Shaping a minibinder for an SMI1/KNR4 family protein

The surface we are looking at belongs to an SMI1/KNR4 family protein from Gammaproteobacteria. It consists of a long loop rich in acidic and aromatic residues, a largely hydrophobic patch on the neighbouring strands, and a bit of helix. Our 67-residue minibinder covers it mainly with its second and third helices.

Here is the target: MRSSDILSIAKHTLPLLKEYRNNGLEFYEDLYTNSPLGPSLAFFGHDFSGCYGIDTTDNHIKYATKEDDAIRIIYCNSTVENFHYFNNLFIDLIHEKITSNQNNFEPKITELRNFYSEKDPLAMECEENFWPIRLYELEEDFFPLDDSRINLYSNPR

And here is the starting binder: LEELIKFFSSRADEDTVEFFKNLVDFIINKYGRSVSDPSSRSMMLAIMHLALPEEKYEKFKEFLASL

Co-folded model of the target and the binder:
């Protein structure tokens, strides 16, 4: 698939991404193509820790973040549609975990992990990829890390 | 707004200033939001964090907070 084709698809789906988020979790109305990491990474959103982008060299979704002055580019999804689907399910799961006060949430996380592996195998191929890390952090209560992030996910709209 | 760009220009090298100008232009003309919006501030922080060394990023955060 050519980069122009994936960018066209992204513009079609970007309005859907923005419907559920404000306040530190933001999806843009157009692609930001002047990335500080080079012209091949077009950002379409960000969260508390980094930016989501389309990598025009392979047309996949990447997450760019900085830790200890080191840039990390982490693989997210093979398509923007899969990223949208995964992100919505993840947000819904966090919201349910926070509002339900259940102590045994691990089966629902396992179910989501299995669905992710079926829907986008490349996204789940490496444990260092974005979604395996986010699900692990949720499972271990490392995510969301603080009260301000918990408040954002408690009221996702 | 002109003061935002002017102030940042006095504290950063020319390549960084050009990045910031392009980001502000995107926010206003493509994203369609005021630079003063919380979402615009959030985007400026996210993008400039990737663009700046940590020391300069902390100064940038202080700059935005002073506005």
């Amino acid at each position: 698939m050519r980069s122009s084709d994936i960018l066209s698809i992204a513009k079609h789906t970007l309005p859907l991404l923005k419907e559920y988020r404000n306040n530190g979790l933001e999806f843009y109305e157009d692609l930001y193509t002047n990335s500080p990491l080079g012209p091949s990474l077009a950002f379409f959103g960000h969260d508390f820790s980094g930016c989501y982008g389309i990598d025009t060299t392979d047309n996949h979704i990447k997450y760019a973040t900085k830790e200890d002055d080191a840039i990390r580019i982490i693989y997210c999804n093979s398509t923007v549609e899969n990223f949208h689907y995964f992100n919505n399910l993840f947000i819904d799961l966090i919201h349910e975990k926070i509002t339900s006060n259940q102590n045994n949430f691990e089966p629902k996380i396992t179910e989501l992990r299995n669905f992710y592996s079926e829907k986008d195998p490349l996204a789940m191929e490496c444990e260092e990829n974005f979604w395996p890390i986010r699900l692990y952090e949720l499972e271990e209560d490392f995510f969301p890390l603080d009260d301000s992030r918990i408040n954002l996910y408690s009221n996702p709209r | 707004l002109e003061e935002l760009i002017k102030f940042f220009s006095s504290r950063a090298d020319e390549d960084t200033v050009e990045f910031f100008k392009n980001l502000v232009d995107f926010i206003i003309n493509k994203y369609g939001r005021s630079v003063s919006d919380p979402s615009s501030r959030s985007m400026m922080l996210a993008i400039m964090h990737l663009a700046l060394p940590e020391e300069k990023y902390e100064k940038f955060k202080e700059f935005l907070a002073s506005l």

Every structure and outcome that follows is a computed prediction, untested by experiment. Each candidate mutates the binder and is compared with the working design, the best one so far.

1. We begin with L52->N, in the loop after helix 3, where the leucine's backbone hydrogen bonds to target K66. The mutation is worth a look, because it is predicted to impair binding severely. No reliable complex emerges. Asparagine could offer the same backbone bond, so the leucine side chain may be holding the loop in shape.

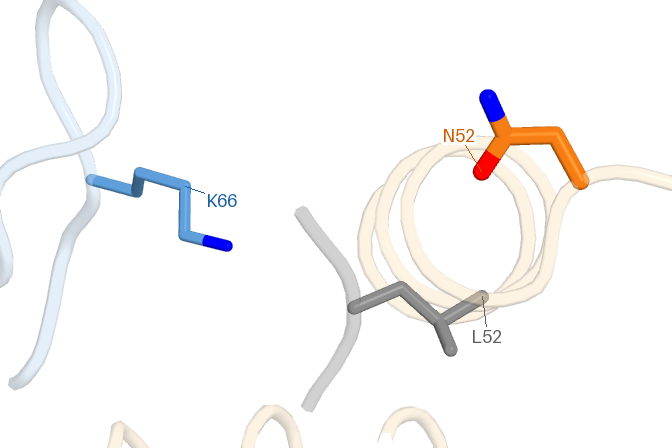
L52->N laid onto the earlier pose near target K66, with the old side chain gray, the new one orange and target residues blue. The close-ups each come from a single predicted structure, whose polar contacts are dashed; the description keeps to bonds found in a majority of the models.

2. Next is F26->Y/R33->Y/H49->E. F26 rests on target D30, L31 and Y32, R33 forms a salt bridge with target E26, and H49 lies against target K66. In this binder, the combination sharply reduces predicted binding. Its placement is uncertain, and although losing the salt bridge could contribute, we cannot single out a cause.

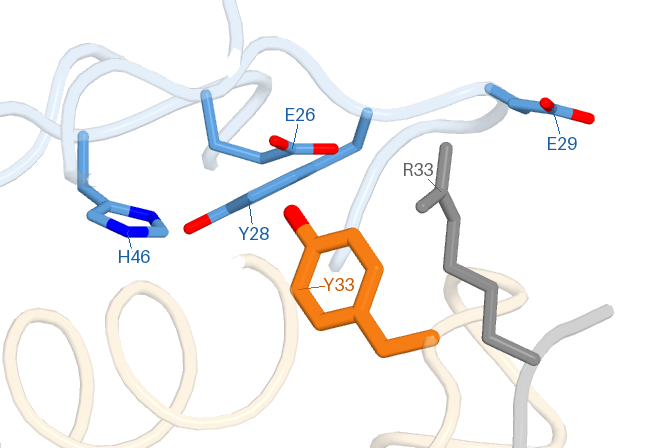
R33->Y laid onto the earlier pose, with target E26, Y28, E29 and H46.

3. Now take Y31->L, in helix 2. The tyrosine hydrogen bonds to target E26 and touches target Y28 and E29. Under this variant, interaction is expected to be favoured, and it becomes the working design. Of those partners, leucine keeps only E29, and binder M43 leaves target Y32. The contacts do not explain the gain, though a smaller side chain may fit this loop more easily.

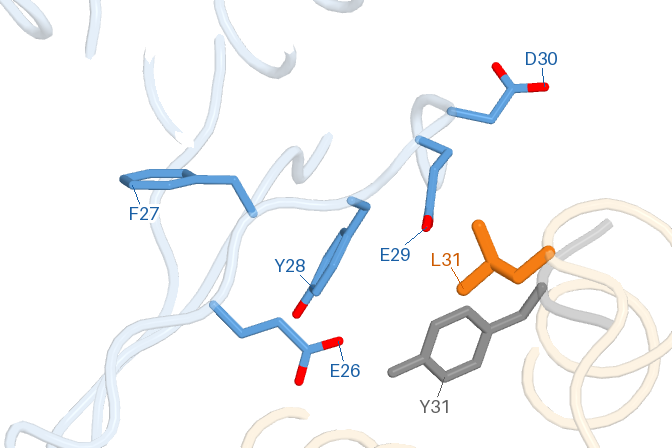
Y31->L beside target residues E26 through D30.

4. In N22->E/K30->N, both on helix 2, binder N22 starts against target N34, while K30 just grazes target D30. Predicted affinity is essentially unaltered, so we keep neither mutation. Each new side chain hydrogen bonds to the same neighbour, perhaps only replacing bonds it would make with water.

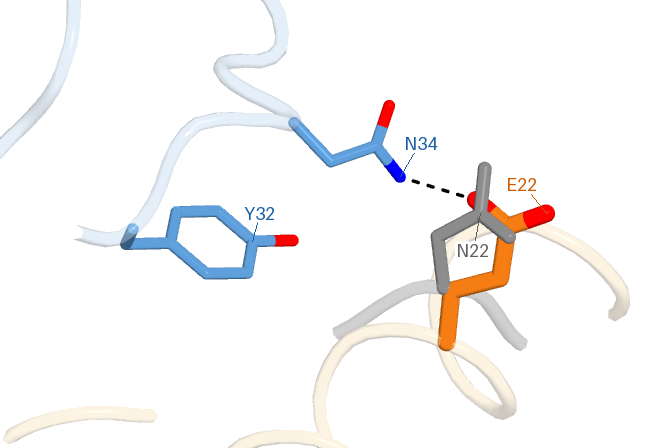
Binder N22->E with target Y32 and N34.

5. E54->K reverses a charge in helix 4, where the glutamate sits near the similarly negative target D69 and makes a backbone hydrogen bond with it. This one is interesting because it hardly moves predicted binding, and E54 stays. Lysine keeps the bond and removes the like-charge pairing, which suggests that the repulsion costs little.

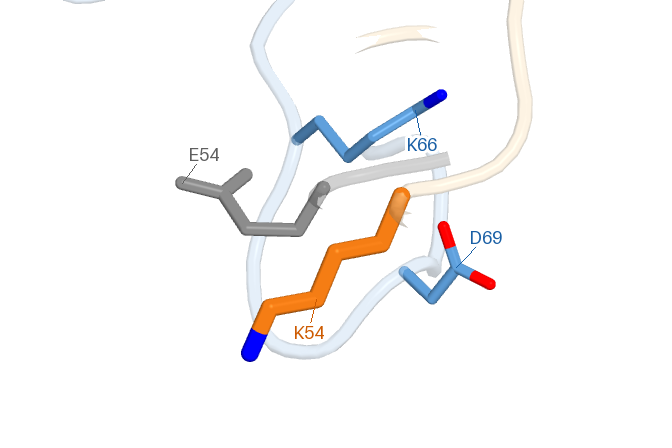
E54->K with target K66 and D69.

6. Consider F19->K/R33->N/I47->R. F19 lies on target P36, R33 now pairs with target E26 and E29, and I47 nestles among target Y32, P36 and F43. Here the mutations greatly reduce modelled binding. There is no dependable pose to inspect, but burying an arginine's charge among those rings is a plausible cost.

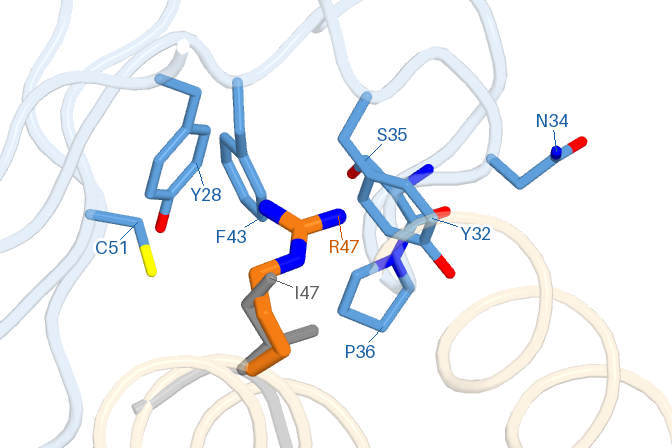
I47->R laid onto the earlier pose, with target residues including Y32, P36 and F43.

7. N22->A/L31->Y changes the residues touching target N34 and E29, respectively. With this pair, interaction is predicted to be disfavoured. Alanine only brushes target Y32 and N34, while tyrosine regains its former contacts, including the bond to target E26. Candidate 3 points to the tyrosine as a cause, though alanine may contribute.

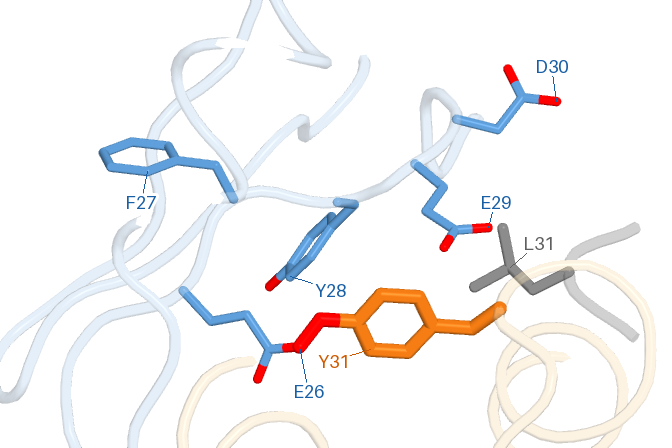
Binder L31->Y beside target residues E26 through D30.

8. We turn to F19->N/R41->K/H49->E. F19 covers target P36, R41 has no lasting target contact, and H49 both leans on target K66 and makes a backbone hydrogen bond with it. Predicted affinity is improved, and all three mutations enter the working design. N19 still touches target P36, K41 stays clear, and E49 keeps just the backbone bond. Glutamate may suit the nearby lysine, but no salt bridge appears, and the credit cannot be divided.

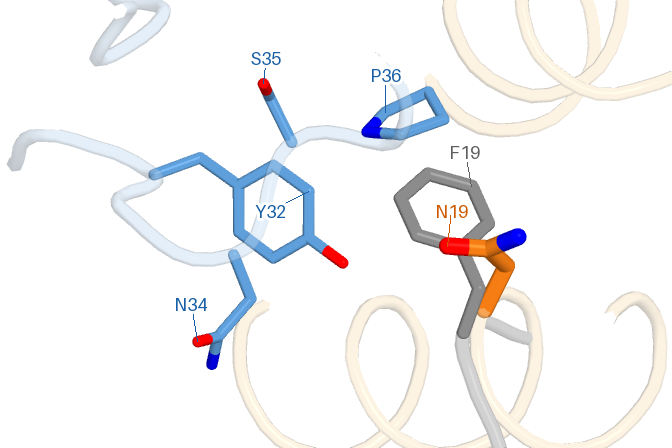
F19->N with target Y32, N34, S35 and P36.

9. K30->F replaces a lysine at the fringe of target D30. It merits attention because it is predicted to impair binding. The ring also scarcely reaches D30, although binder N19 gains a backbone bond to target Y32. Since asparagine is tolerated in candidate 4, this acidic edge probably prefers a polar neighbour.

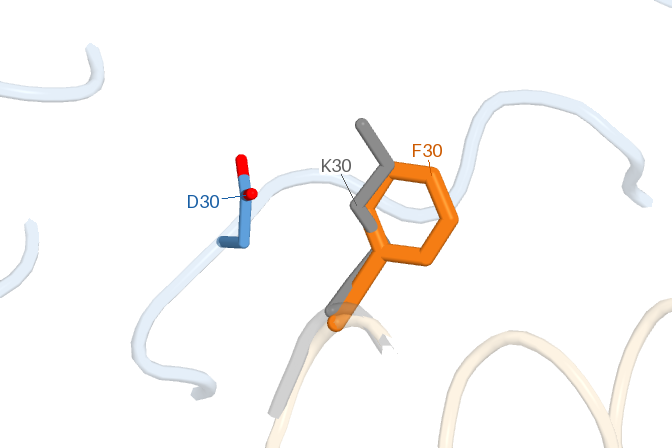
K30->F next to target D30.

10. In L31->Y/L52->F/E54->L, binder L31 touches target E29, while L52 and E54 make backbone bonds to target K66 and D69. In this binder, the trio reduces predicted binding drastically, leaving no trustworthy arrangement. Tyrosine at 31 is already unfavourable, and candidate 1 makes the loss of L52 another suspect.

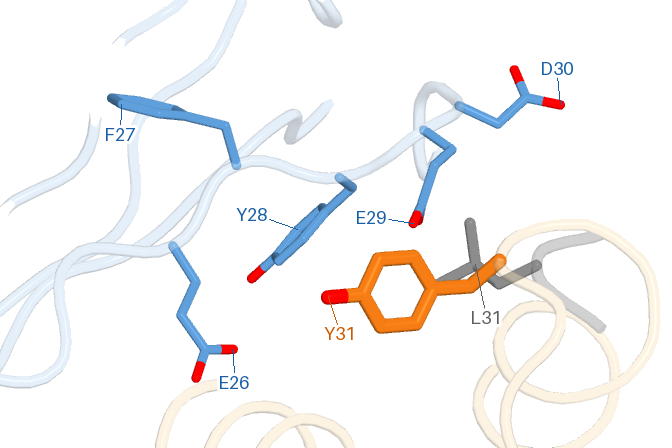
Binder L31->Y laid onto the earlier pose, beside target E26 through D30.

11. S42->N/L45->F/I47->Y alters helix 3. S42 hydrogen bonds to target H46, L45 has no steady partner, and I47 meets target Y32, P36 and F43. Under this variant, interaction is expected to be disfavoured. Yet N42 bonds to the target backbone at R21 and N22, and Y47 bonds to target Y28 and the backbone of G45, while F45 stays unengaged. Helix 2 loses contacts with target E29, Y32 and N34, so the added bulk may be shifting the binder.

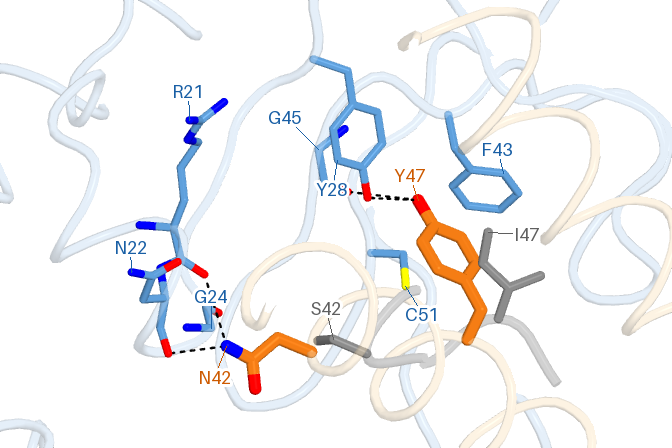
I47->Y and S42->N with target residues including R21, N22, Y28 and G45.

12. Next comes R11->I/L23->M. R11, in helix 1, makes no consistent target contact, while L23, in helix 2, presses on target Y32 and shares a backbone hydrogen bond with it. Computed affinity is improved, and we carry both forward. Methionine keeps those contacts, and I11 remains off the interface. Binder N19 gains a backbone bond to target Y32, and binder P38 and S39 reach target N22 and R21. Meanwhile, binder L31 and S42 release target E29 and H46. The binder seems to settle differently, and either mutation could be responsible.

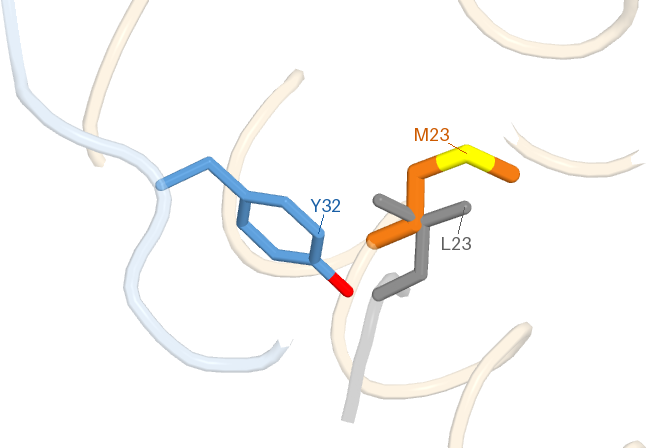
L23->M against target Y32.

13. M23->R changes that same residue on target Y32. It deserves a look, because it is predicted to impair binding profoundly. The complex can no longer be placed with confidence. Leucine and methionine both fit here, so the likely problem is a charge in a hydrophobic position.

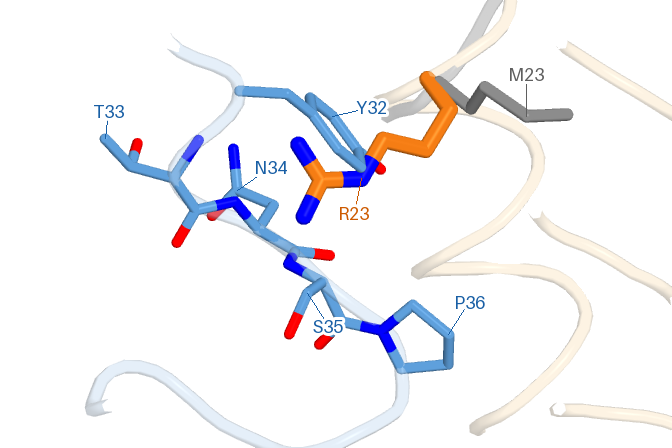
M23->R laid onto the earlier pose, with target Y32 through P36.

14. In M23->L/E49->Y, M23 again starts on target Y32, and E49 has its backbone bond to target K66. In this binder, the pair reduces predicted binding. Leucine retains the Y32 contacts and tyrosine adds packing against K66, but binder P38 and S39 lose their hold on the target helix. That partly reverses candidate 12, hinting that methionine matters, although the tyrosine could also be at fault.

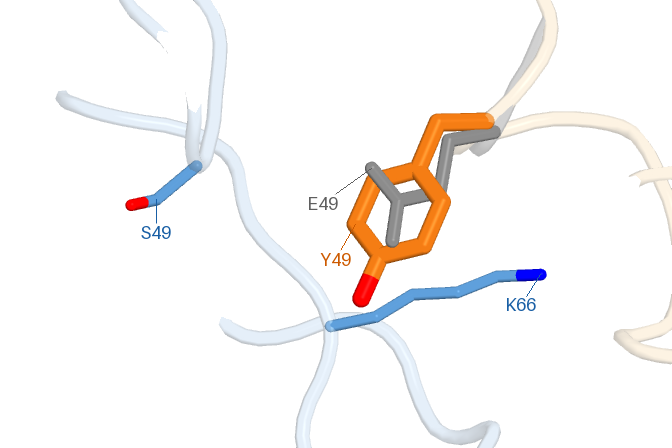
E49->Y with target S49 and K66.

15. Now for N19->Y, where asparagine touches target P36 and makes a backbone bond to target Y32. With this mutation, interaction is predicted to be strongly disfavoured. Tyrosine keeps both contacts and adds target S35, but binder P38, S39 and M43 lose their packing on target N22, R21 and H46. A large ring on helix 2 may tip helix 3 out of position.

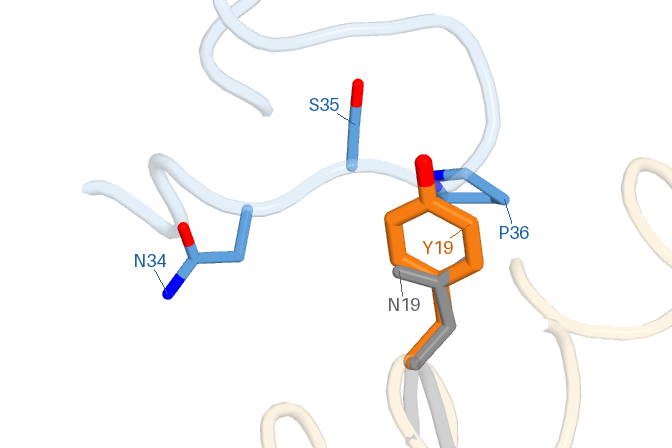
N19->Y with target N34, S35 and P36.

16. Take R33->H/M43->V. The loop residue R33 forms a salt bridge with target E26 but lies near the positive target R21, and M43 rests on target Y28 and H46. Predicted affinity is compromised. Histidine loses the bridge and only skims target R21 and E29. Valine keeps methionine's partners, but binder P38 and S39 again lose their packing. Either the missing charge or the shorter reach at 43 could explain this.

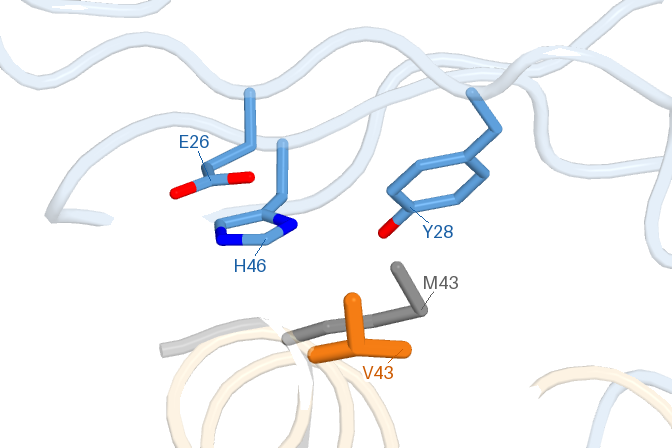
M43->V with target E26, Y28 and H46.

17. F26->V replaces a helix 2 ring that spans target Y28, D30, L31 and Y32. It is worth examining, because it is predicted to impair binding heavily. Valine reaches only Y32, binder M23 loses its backbone bond there, and binder P38 and S39 stop packing against the target helix. The broad ring probably seats the binder on this loop.

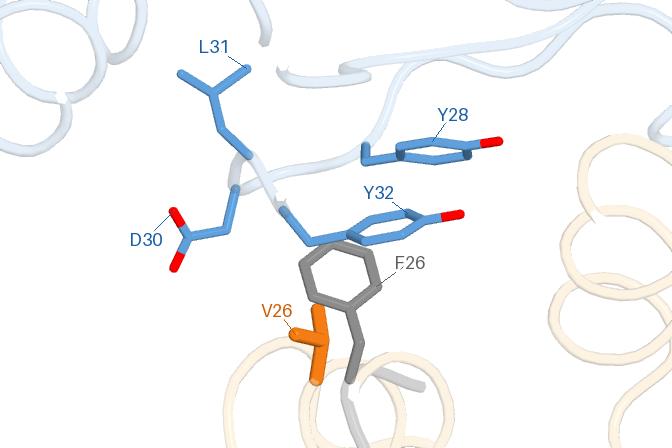
F26->V with target Y28, D30, L31 and Y32.

The best design overall is candidate 12, which carries R11->I/F19->N/L23->M/Y31->L/R41->K/H49->E and is predicted to bind far better than the start.

Its sequence is: LEELIKFFSSIADEDTVENFKNMVDFIINKLGRSVSDPSSKSMMLAIMELALPEEKYEKFKEFLASL

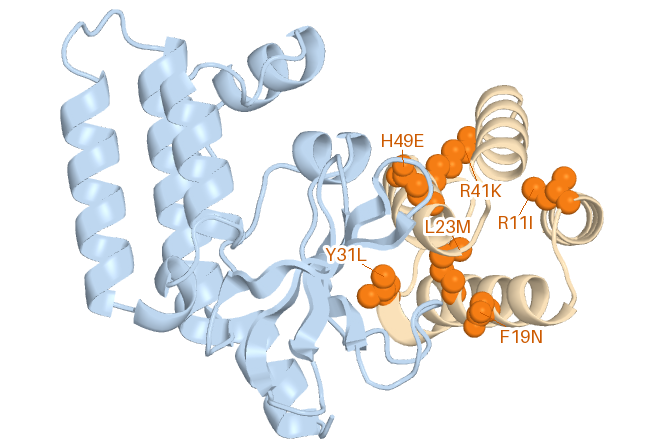
The final complex, with the target pale blue, the binder pale orange and side chains that differ from the start as orange spheres.

So what does this target want? Along its loop, the predictions favour a broad phenylalanine at binder position 26 and a flexible hydrophobic residue at 23, both against target Y32. Flanking these, they prefer asparagine at 19 and leucine at 31 over tyrosine, and a polar residue at 30.

In the favoured design, helix 3 sets I47 against target Y32, P36 and F43, M43 against target Y28 and H46, and L50, never varied here, on the hydrophobic strands. Binder P38 and S39 touch the target helix, and R33 pairs with target E26. Binder positions 49, 52 and 54 make backbone bonds to target K66 and D69, with leucine preferred at 52 and either charge tolerated at 54.

The predictions argue against arginine at 23 and probably at 47, against shrinking the ring at 26, and against adding aromatic bulk around the edges, even when it brings extra contacts.